User: What surface does this minibinder cover on its target, a NUDIX domain-containing protein from Candidatus Lokiarchaeota archaeon?

Target sequence: MSKNRKERKFPRITIDSIVDLGDSIVLIKRLNPPFEGQWAIPGGFIELGERVEDAVIRETKEETGLDVRIKNIFNVYSDPNRDPRGHTITLVYICDNIGNADKNLKANTDAEEVRIFKKEEIQNLKLAFDHSKILNDYLNNIK

Starting binder sequence: SLSADFNMSQETIKAVADGFQRSIDLIKDPANDPEEVLTQVEDRMEAILADPDAPKPDVQRAVIYRGIAQGLLQQVIEARQ

Predicted starting complex, target first:
């Protein structure tokens, strides 16, 4: 008999990667709903059996073209309403870029899907999900 | 703080991430049944949440880690389909 998955919602798990370039951070423009066309912190769902830190490095490379090194976890955001798709818990990591961000980003972003933003620009951006809150929390933490 | 994440200390945040990583390691071990392991994690977190005397950091960790365990369990179930 078919799997009757009545509207039972379990939290989904993502990671998000704050790639901090010193005076700037890297954001991506979302291609898909929700928040299509809006800027967001690079990130994505963890694959089954994948170590969390490997997921951070993989997703960051896939979305931005950048190789990164994890500095540390920044925080965990678990508000049940933060993601209109359903209850999503995200682990937010701070990453350093390895190599030349300008060169690598340009090669992957000629379609304007990833961009470097000065940190002072962030407070004026409307970001996907709760990412404005996340970045404001981060930027206030490092002052 | 405007965060709904309970003003967790950095130590508690790291403990959540480390526990998540431990769950990944356990489900990758071929000696383990992933559904059984994750159910046990979920049960332990529920026990903490049911304990009126549990310390606040343990309650904070349990709320989030239960959610993480539930999410991993769903992924395991879906992958077996």
């Amino acid at each position: 008999m078919s799997k009757n998955r009545k509207e039972r919602k379990f939290p989904r798990i993502t990671i998000d990667s704050i790639v901090d370039l010193g005076d700037s951070i890297v954001l991506i423009k979302r291609l898909n709903p929700p928040f299509e066309g809006q800027w967001a912190i690079p990130g994505g769902f963890i694959e089954l059996g994948e170590r969390v830190e490997d997921a951070v490095i993989r997703e960051t490379k896939e979305e931005t073209g950048l190789d990164v090194r994890i500095k540390n976890i920044f925080n965990v955001y678990s508000d049940p309403n933060r993601d209109p798709r359903g209850h999503t818990i995200t682990l937010v990591y701070i990453c350093d870029n390895i190599g030349n961000a300008d060169k690598n980003l340009k090669a992957n972003t000629d379609a304007e899907e990833v961009r470097i933003f000065k940190k002072e620009e962030i407070q004026n951006l409307k970001l996907a999900f709760d990412h404005s809150k996340i970045l404001n929390d981060y930027l206030n933490n490092i002052k | 703080s405007l965060s709904a994440d309970f003003n967790m200390s950095q130590e508690t945040i790291k403990a959540v991430a480390d526990g998540f990583q431990r769950s990944i390691d356990l489900i990758k071990d071929p000696a383990n049944d992933p559904e059984e392991v994750l159910t046990q994690v979920e049960d332990r977190m529920e026990a903490i949440l049911a304990d009126p005397d549990a310390p606040k950091p343990d309650v904070q960790r349990a709320v989030i880690y239960r959610g993480i365990a539930q999410g991993l369990l769903q992924q395991v179930i879906e992958a077996r389909q």

Expert: It covers a largely hydrophobic patch of the target's strands, including Ile13, Ile73, Val76, Ile89 and Leu91, bordered by Phe10 and the stretch from Ile46 to Val52. The binder meets it mainly with helices 1 and 3. All structures and binding outcomes here are predictions, with no measured affinities behind them.

User: What does M8H do to the starting design?

Expert: Predicted affinity is much lower. The binder's Met8, in a loop, only grazes the target's Asn75 and Val76, yet with the more polar histidine no reliable binding pose emerges. Such light contacts don't explain the loss. The starting design remains the current lead.

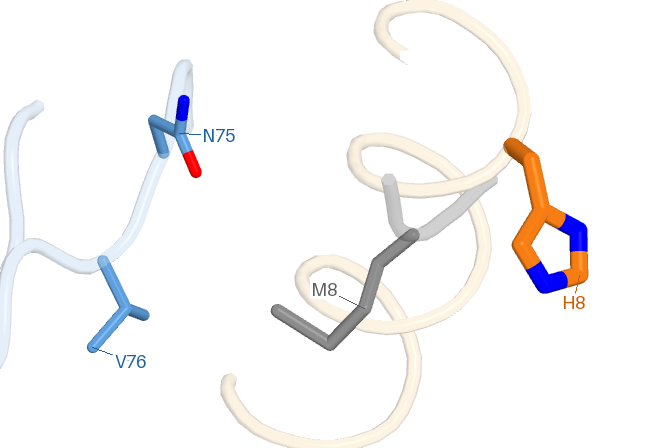
M8H beside the target's Asn75 and Val76, with the old side chain gray, the new one orange and target residues blue. Only one of the repeated predictions is pictured each time, with dashes for its possible hydrogen bonds; a bond that most other predictions lack is treated as absent in the text.

User: And Q75M, in helix 3?

Expert: It is predicted to boost binding greatly. The binder's Gln75 hydrogen-bonds to the backbone of the target's Ile46, whereas methionine lies against Ile46, Glu47 and Leu48. The binder's Leu72 also gains contact with the target's Ile13. A flexible, nonpolar side chain seems to suit this loop better than a polar amide. This design becomes the current lead.

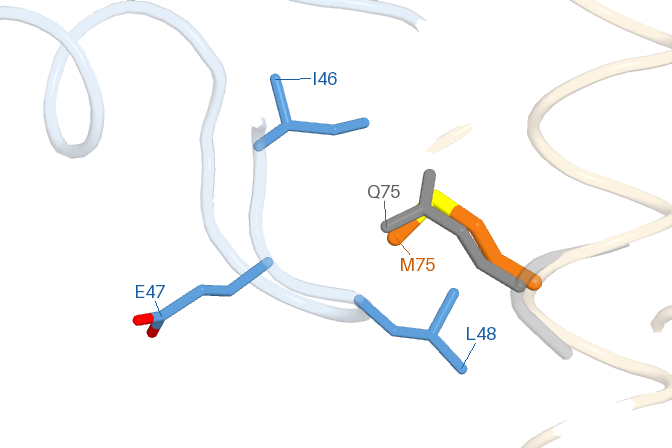
Q75M with the target's Ile46, Glu47 and Leu48.

User: How do I13V, G67A and Q74E fare together?

Expert: The design is inferior by the score. In helix 1, the binder's Val13 keeps isoleucine's contacts with the target's Ile73 and Asn75. In helix 3, Ala67 skims the target's Pro11 and Ile89 as glycine does, and Glu74 stays against its Phe10. The binder's Ile24 gains contact with the target's Arg51. None of this explains the decline, and the changes are dropped.

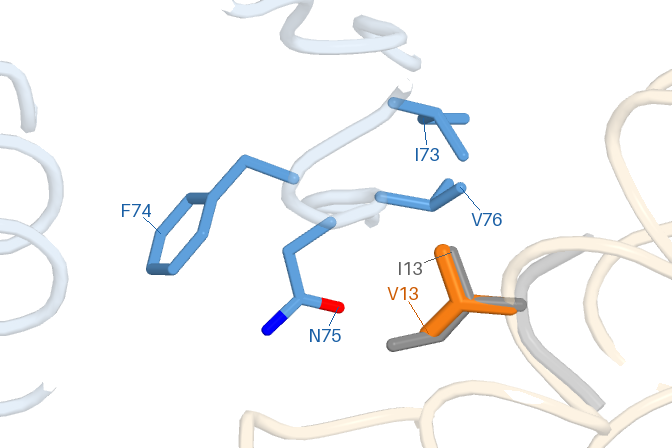
I13V with the target's Ile73, Phe74, Asn75 and Val76.

User: What about M8T, I24K and M75Y?

Expert: That combination is computed to be strongly unfavorable. The binder settles in a different pose, with Thr8 just reaching the target's Glu53. Position 24, in helix 1, leaves the target's Gly49 and, as lysine, brushes its Lys9. Tyr75 rests on the target's Pro80, away from the loop that methionine covers. No single change can be blamed, and the current lead stands.

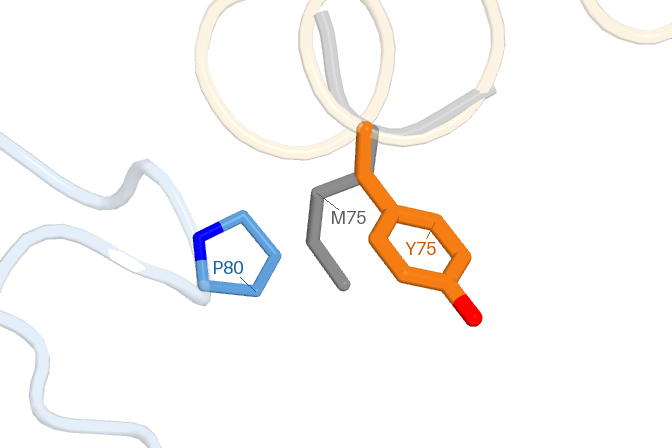
M75Y with the target's Pro80, the old binder laid onto the new pose.

User: What happens with Q74E alone?

Expert: Predicted affinity is about the same. Glutamate and glutamine have similar shapes and both lean on the target's Phe10, so the charge appears to matter little. The binder's Asp5 loses contact with the target's Tyr77, at no evident cost. The change isn't kept.

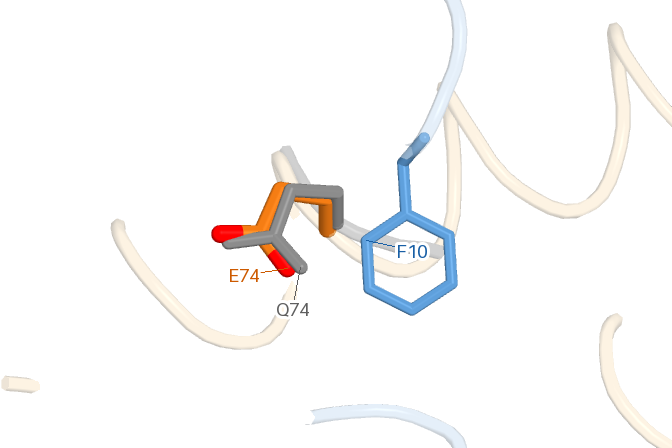
Q74E with the target's Phe10.

User: And G67A alone?

Expert: It is predicted to diminish binding sharply. The binder's Gly67 sits at the edge of contact with the target's Pro11 and Ile89, while alanine's methyl group presses against Pro11. The contact between the binder's Asp5 and the target's Tyr77 goes too, but that also happens harmlessly with Q74E. Helix 3 may need to approach too closely here to allow a side chain. Glycine stays.

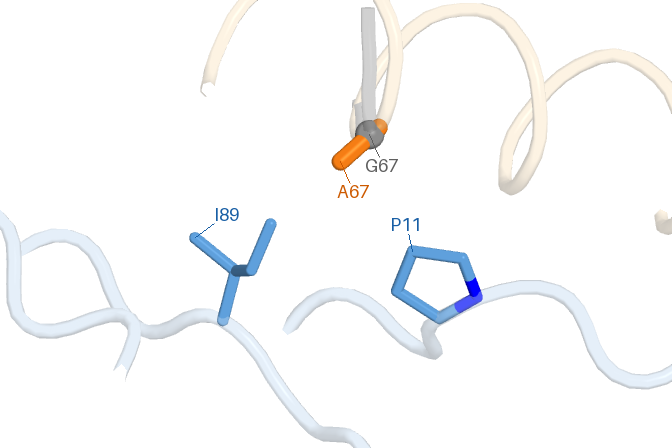
G67A with the target's Pro11 and Ile89.

User: Suppose G67A comes with S3E and I68A?

Expert: This design is far inferior by the score. The binder's Ile68, in helix 3, nestles against the target's Ile13 and Ile89, which alanine hardly reaches. Ala67 only grazes the target's Pro11 and Ile89. In the binder's loop, Glu3 brushes the target's Ser78, where serine has no lasting contact, and Asp5 again leaves the target's Tyr77. Losing hydrophobic bulk at 68 plausibly hurts, but G67A alone is already costly. Nothing is carried forward.

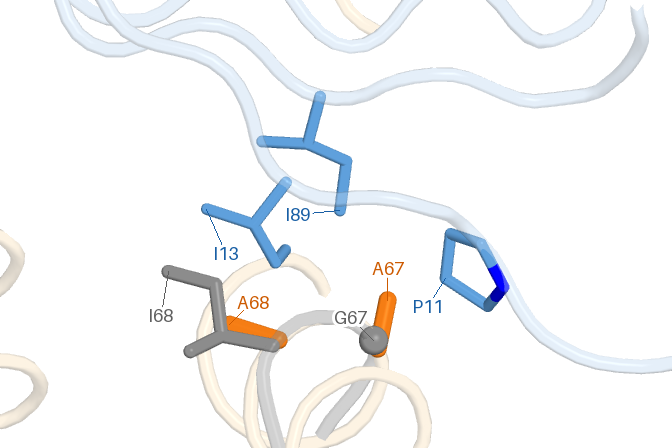
I68A and G67A with the target's Pro11, Ile13 and Ile89.

User: How about I13V, F20L and Q74E?

Expert: Predicted affinity is much higher. In helix 1, the binder's Phe20 touches the target's Ile13, Ile46, Val52 and Leu91, while leucine keeps just Val52 and Leu91. The binder's Val13 and Glu74 retain their partners, and its Val16 gains contact with the target's Val76. The binder's Lys28 loses its hydrogen bond to the target's Gly49, and its Asp5 and Val76 draw away from the target's Tyr77 and Leu48, respectively.

The smaller leucine may let the helix seat better, though this design doesn't isolate it. All three changes enter the current lead.

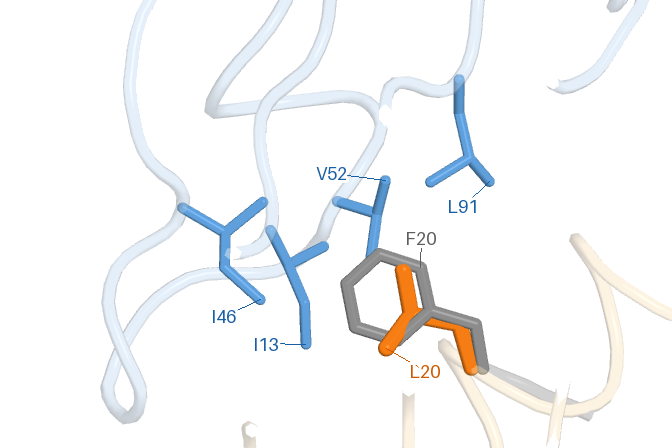
F20L with the target's Ile13, Ile46, Val52 and Leu91.

User: What does M75I do?

Expert: The change is computed to be unfavorable. The binder's Met75 now spans the target's Ile46 and Leu48, but isoleucine reaches only Leu48. The binder's Leu20 and Ile24 gain contacts with the target's Ile13 and Leu48, respectively, without making up for it. Methionine's long, unbranched shape probably matters as well as its hydrophobicity, and it stays.

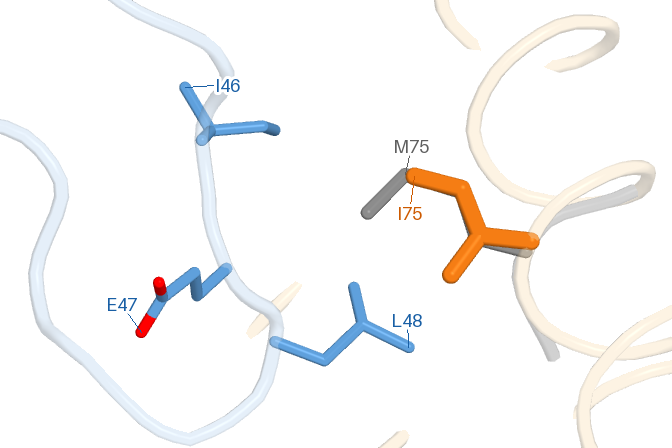
M75I with the target's Ile46, Glu47 and Leu48.

User: And M8W, G67M and V76F together?

Expert: They are predicted to diminish binding severely. The binder's Met8 and Gly67 touch the target only lightly, as does its Val76, in helix 3 near the target's Leu48. With all three enlarged, no dependable pose is found. Crowding is plausible, especially at 67, but the effects can't be separated. The current lead holds.

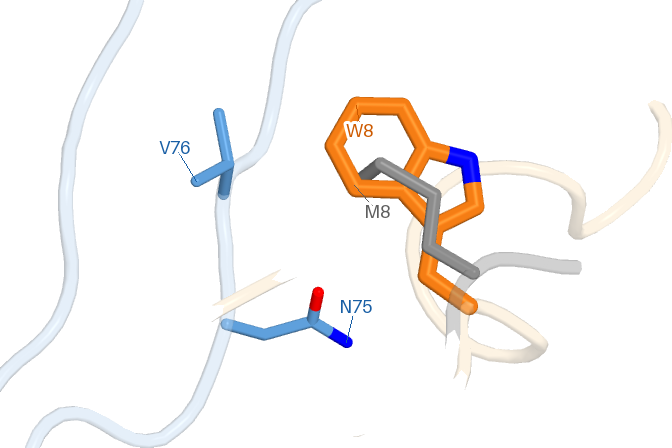
M8W with the target's Asn75 and Val76.

User: What about D25N, in helix 1?

Expert: It is roughly level by the score. The binder's Asp25 forms a salt bridge with the target's Arg51 in the starting design, but is only just in contact in the current lead. Neutral asparagine has no persistent partner, suggesting the charge contributes little by now. Aspartate is retained.

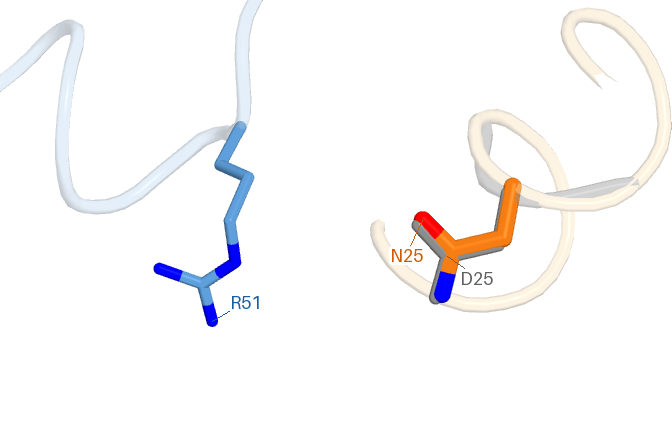
D25N with the target's Arg51.

User: And L2V?

Expert: Predicted affinity is essentially unchanged. Neither leucine nor valine at this loop position of the binder makes lasting contact with the target, which likely explains the indifference. Leucine remains.

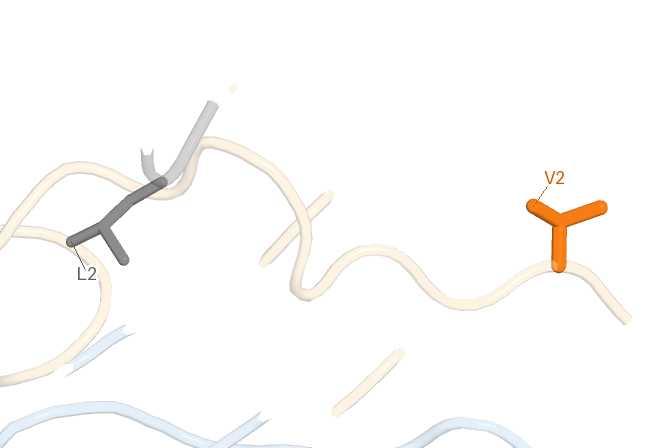
L2V, with the old binder laid onto the new pose and no target residue close enough to draw.

User: What does F6V do in that same loop?

Expert: It is computed to be about neutral. The binder's Phe6 has no steady partner, while valine touches the target's Asp137, and the backbone of the binder's Asp5 gains a hydrogen bond to the target's Asn75. Extra contacts from a loop need not bring a benefit, and the change isn't adopted.

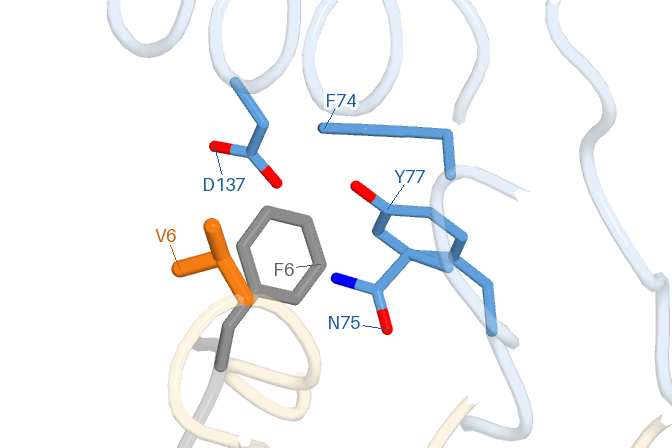
F6V with the target's Phe74, Asn75, Tyr77 and Asp137.

User: What if V13I restores the original residue?

Expert: Predicted binding stays about where it is. Either branched side chain on the binder rests against the target's Ile73 and Asn75, and valine is kept. Since Q74E alone is also neutral, F20L is the likeliest source of the gain those three changes make together.

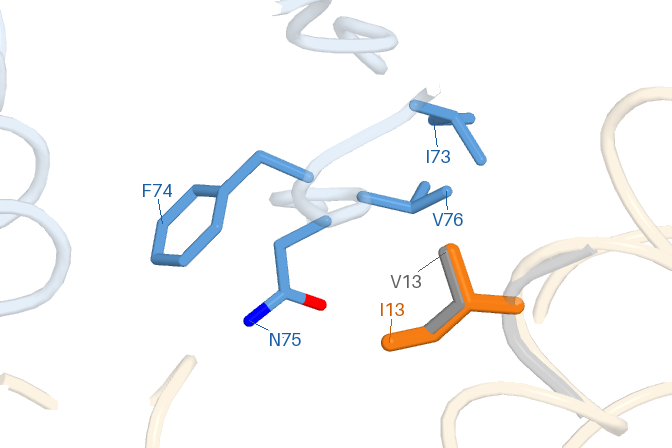
V13I with the target's Ile73, Phe74, Asn75 and Val76.

User: How do D5P, I64M and E74W fare?

Expert: Predicted affinity is lower. Proline removes the salt bridge that the binder's Asp5 now makes with the target's Lys133. In helix 3, position 64 shifts from the target's Val76 to Ser78, position 74 shifts from its Phe10 to Lys9, and Ile68 loses its Ile89.

There are gains too: the binder's Leu20 and Gln70 meet the target's Ile13 and Pro11, respectively, and its Glu78 forms a salt bridge with the target's Arg12. The losses apparently outweigh these, though no single change is implicated. The current lead is unchanged.

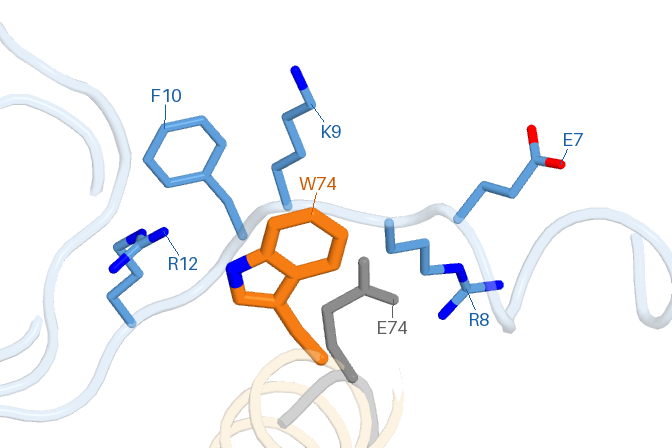
E74W with the target's Glu7, Arg8, Lys9, Phe10 and Arg12.

User: And Q21F, in helix 1?

Expert: It is computed to be highly unfavorable. The binder's Gln21 lies along the target's Arg51 and hydrogen-bonds to the backbone of its Val52. Phenylalanine's bulky ring cannot make that bond, which may be why no credible pose appears. Glutamine stays.

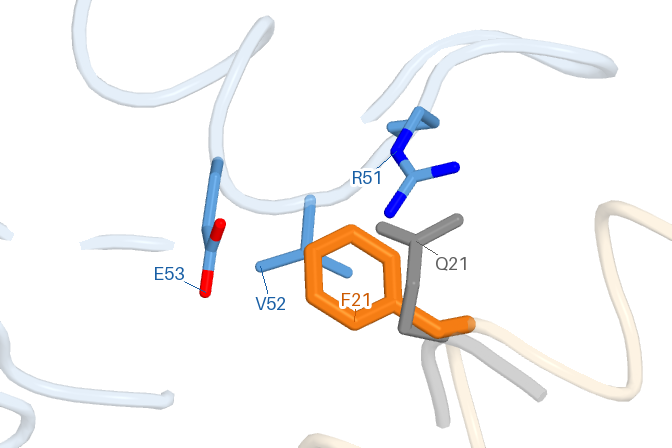
Q21F with the target's Arg51, Val52 and Glu53.

User: Which design is best overall, and what does this target want?

Expert: The best carries I13V, F20L, Q74E and Q75M. Its predicted affinity is much higher than the starting design's, and its interface is modelled with confidence.

Final binder sequence: SLSADFNMSQETVKAVADGLQRSIDLIKDPANDPEEVLTQVEDRMEAILADPDAPKPDVQRAVIYRGIAQGLLEMVIEARQ

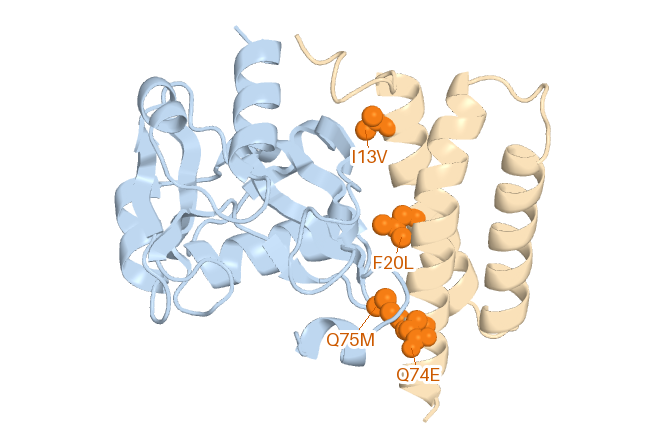
The whole final complex, target pale blue and binder pale orange, with side chains that differ from the start as orange spheres.

The predictions favor aliphatic side chains on the binder's helices 1 and 3. Leu20 meets the target's Val52 and Leu91, and long, flexible Met75 covers its Ile46 and Leu48. Valine or isoleucine serves at binder position 13, and glutamine or glutamate at 74, against the target's Phe10. The binder's Val16 and Ile64 cover the target's Val76, and its Ile68 and Leu72 cover the target's Ile13, though none of these is tested alone.

Among polar contacts, the predictions favor keeping the binder's Gln21 for its hydrogen bond to the target's Val52 backbone. The binder's Asp5 also pairs with the target's Lys133, and its Gln10 bonds to the target's Ile73 backbone, with individual contributions unknown. Binder positions 2, 6 and 25 tolerate the changes tried. The predictions argue against histidine at 8, phenylalanine at 21, glutamine or isoleucine at 75, and even a methyl group added to Gly67.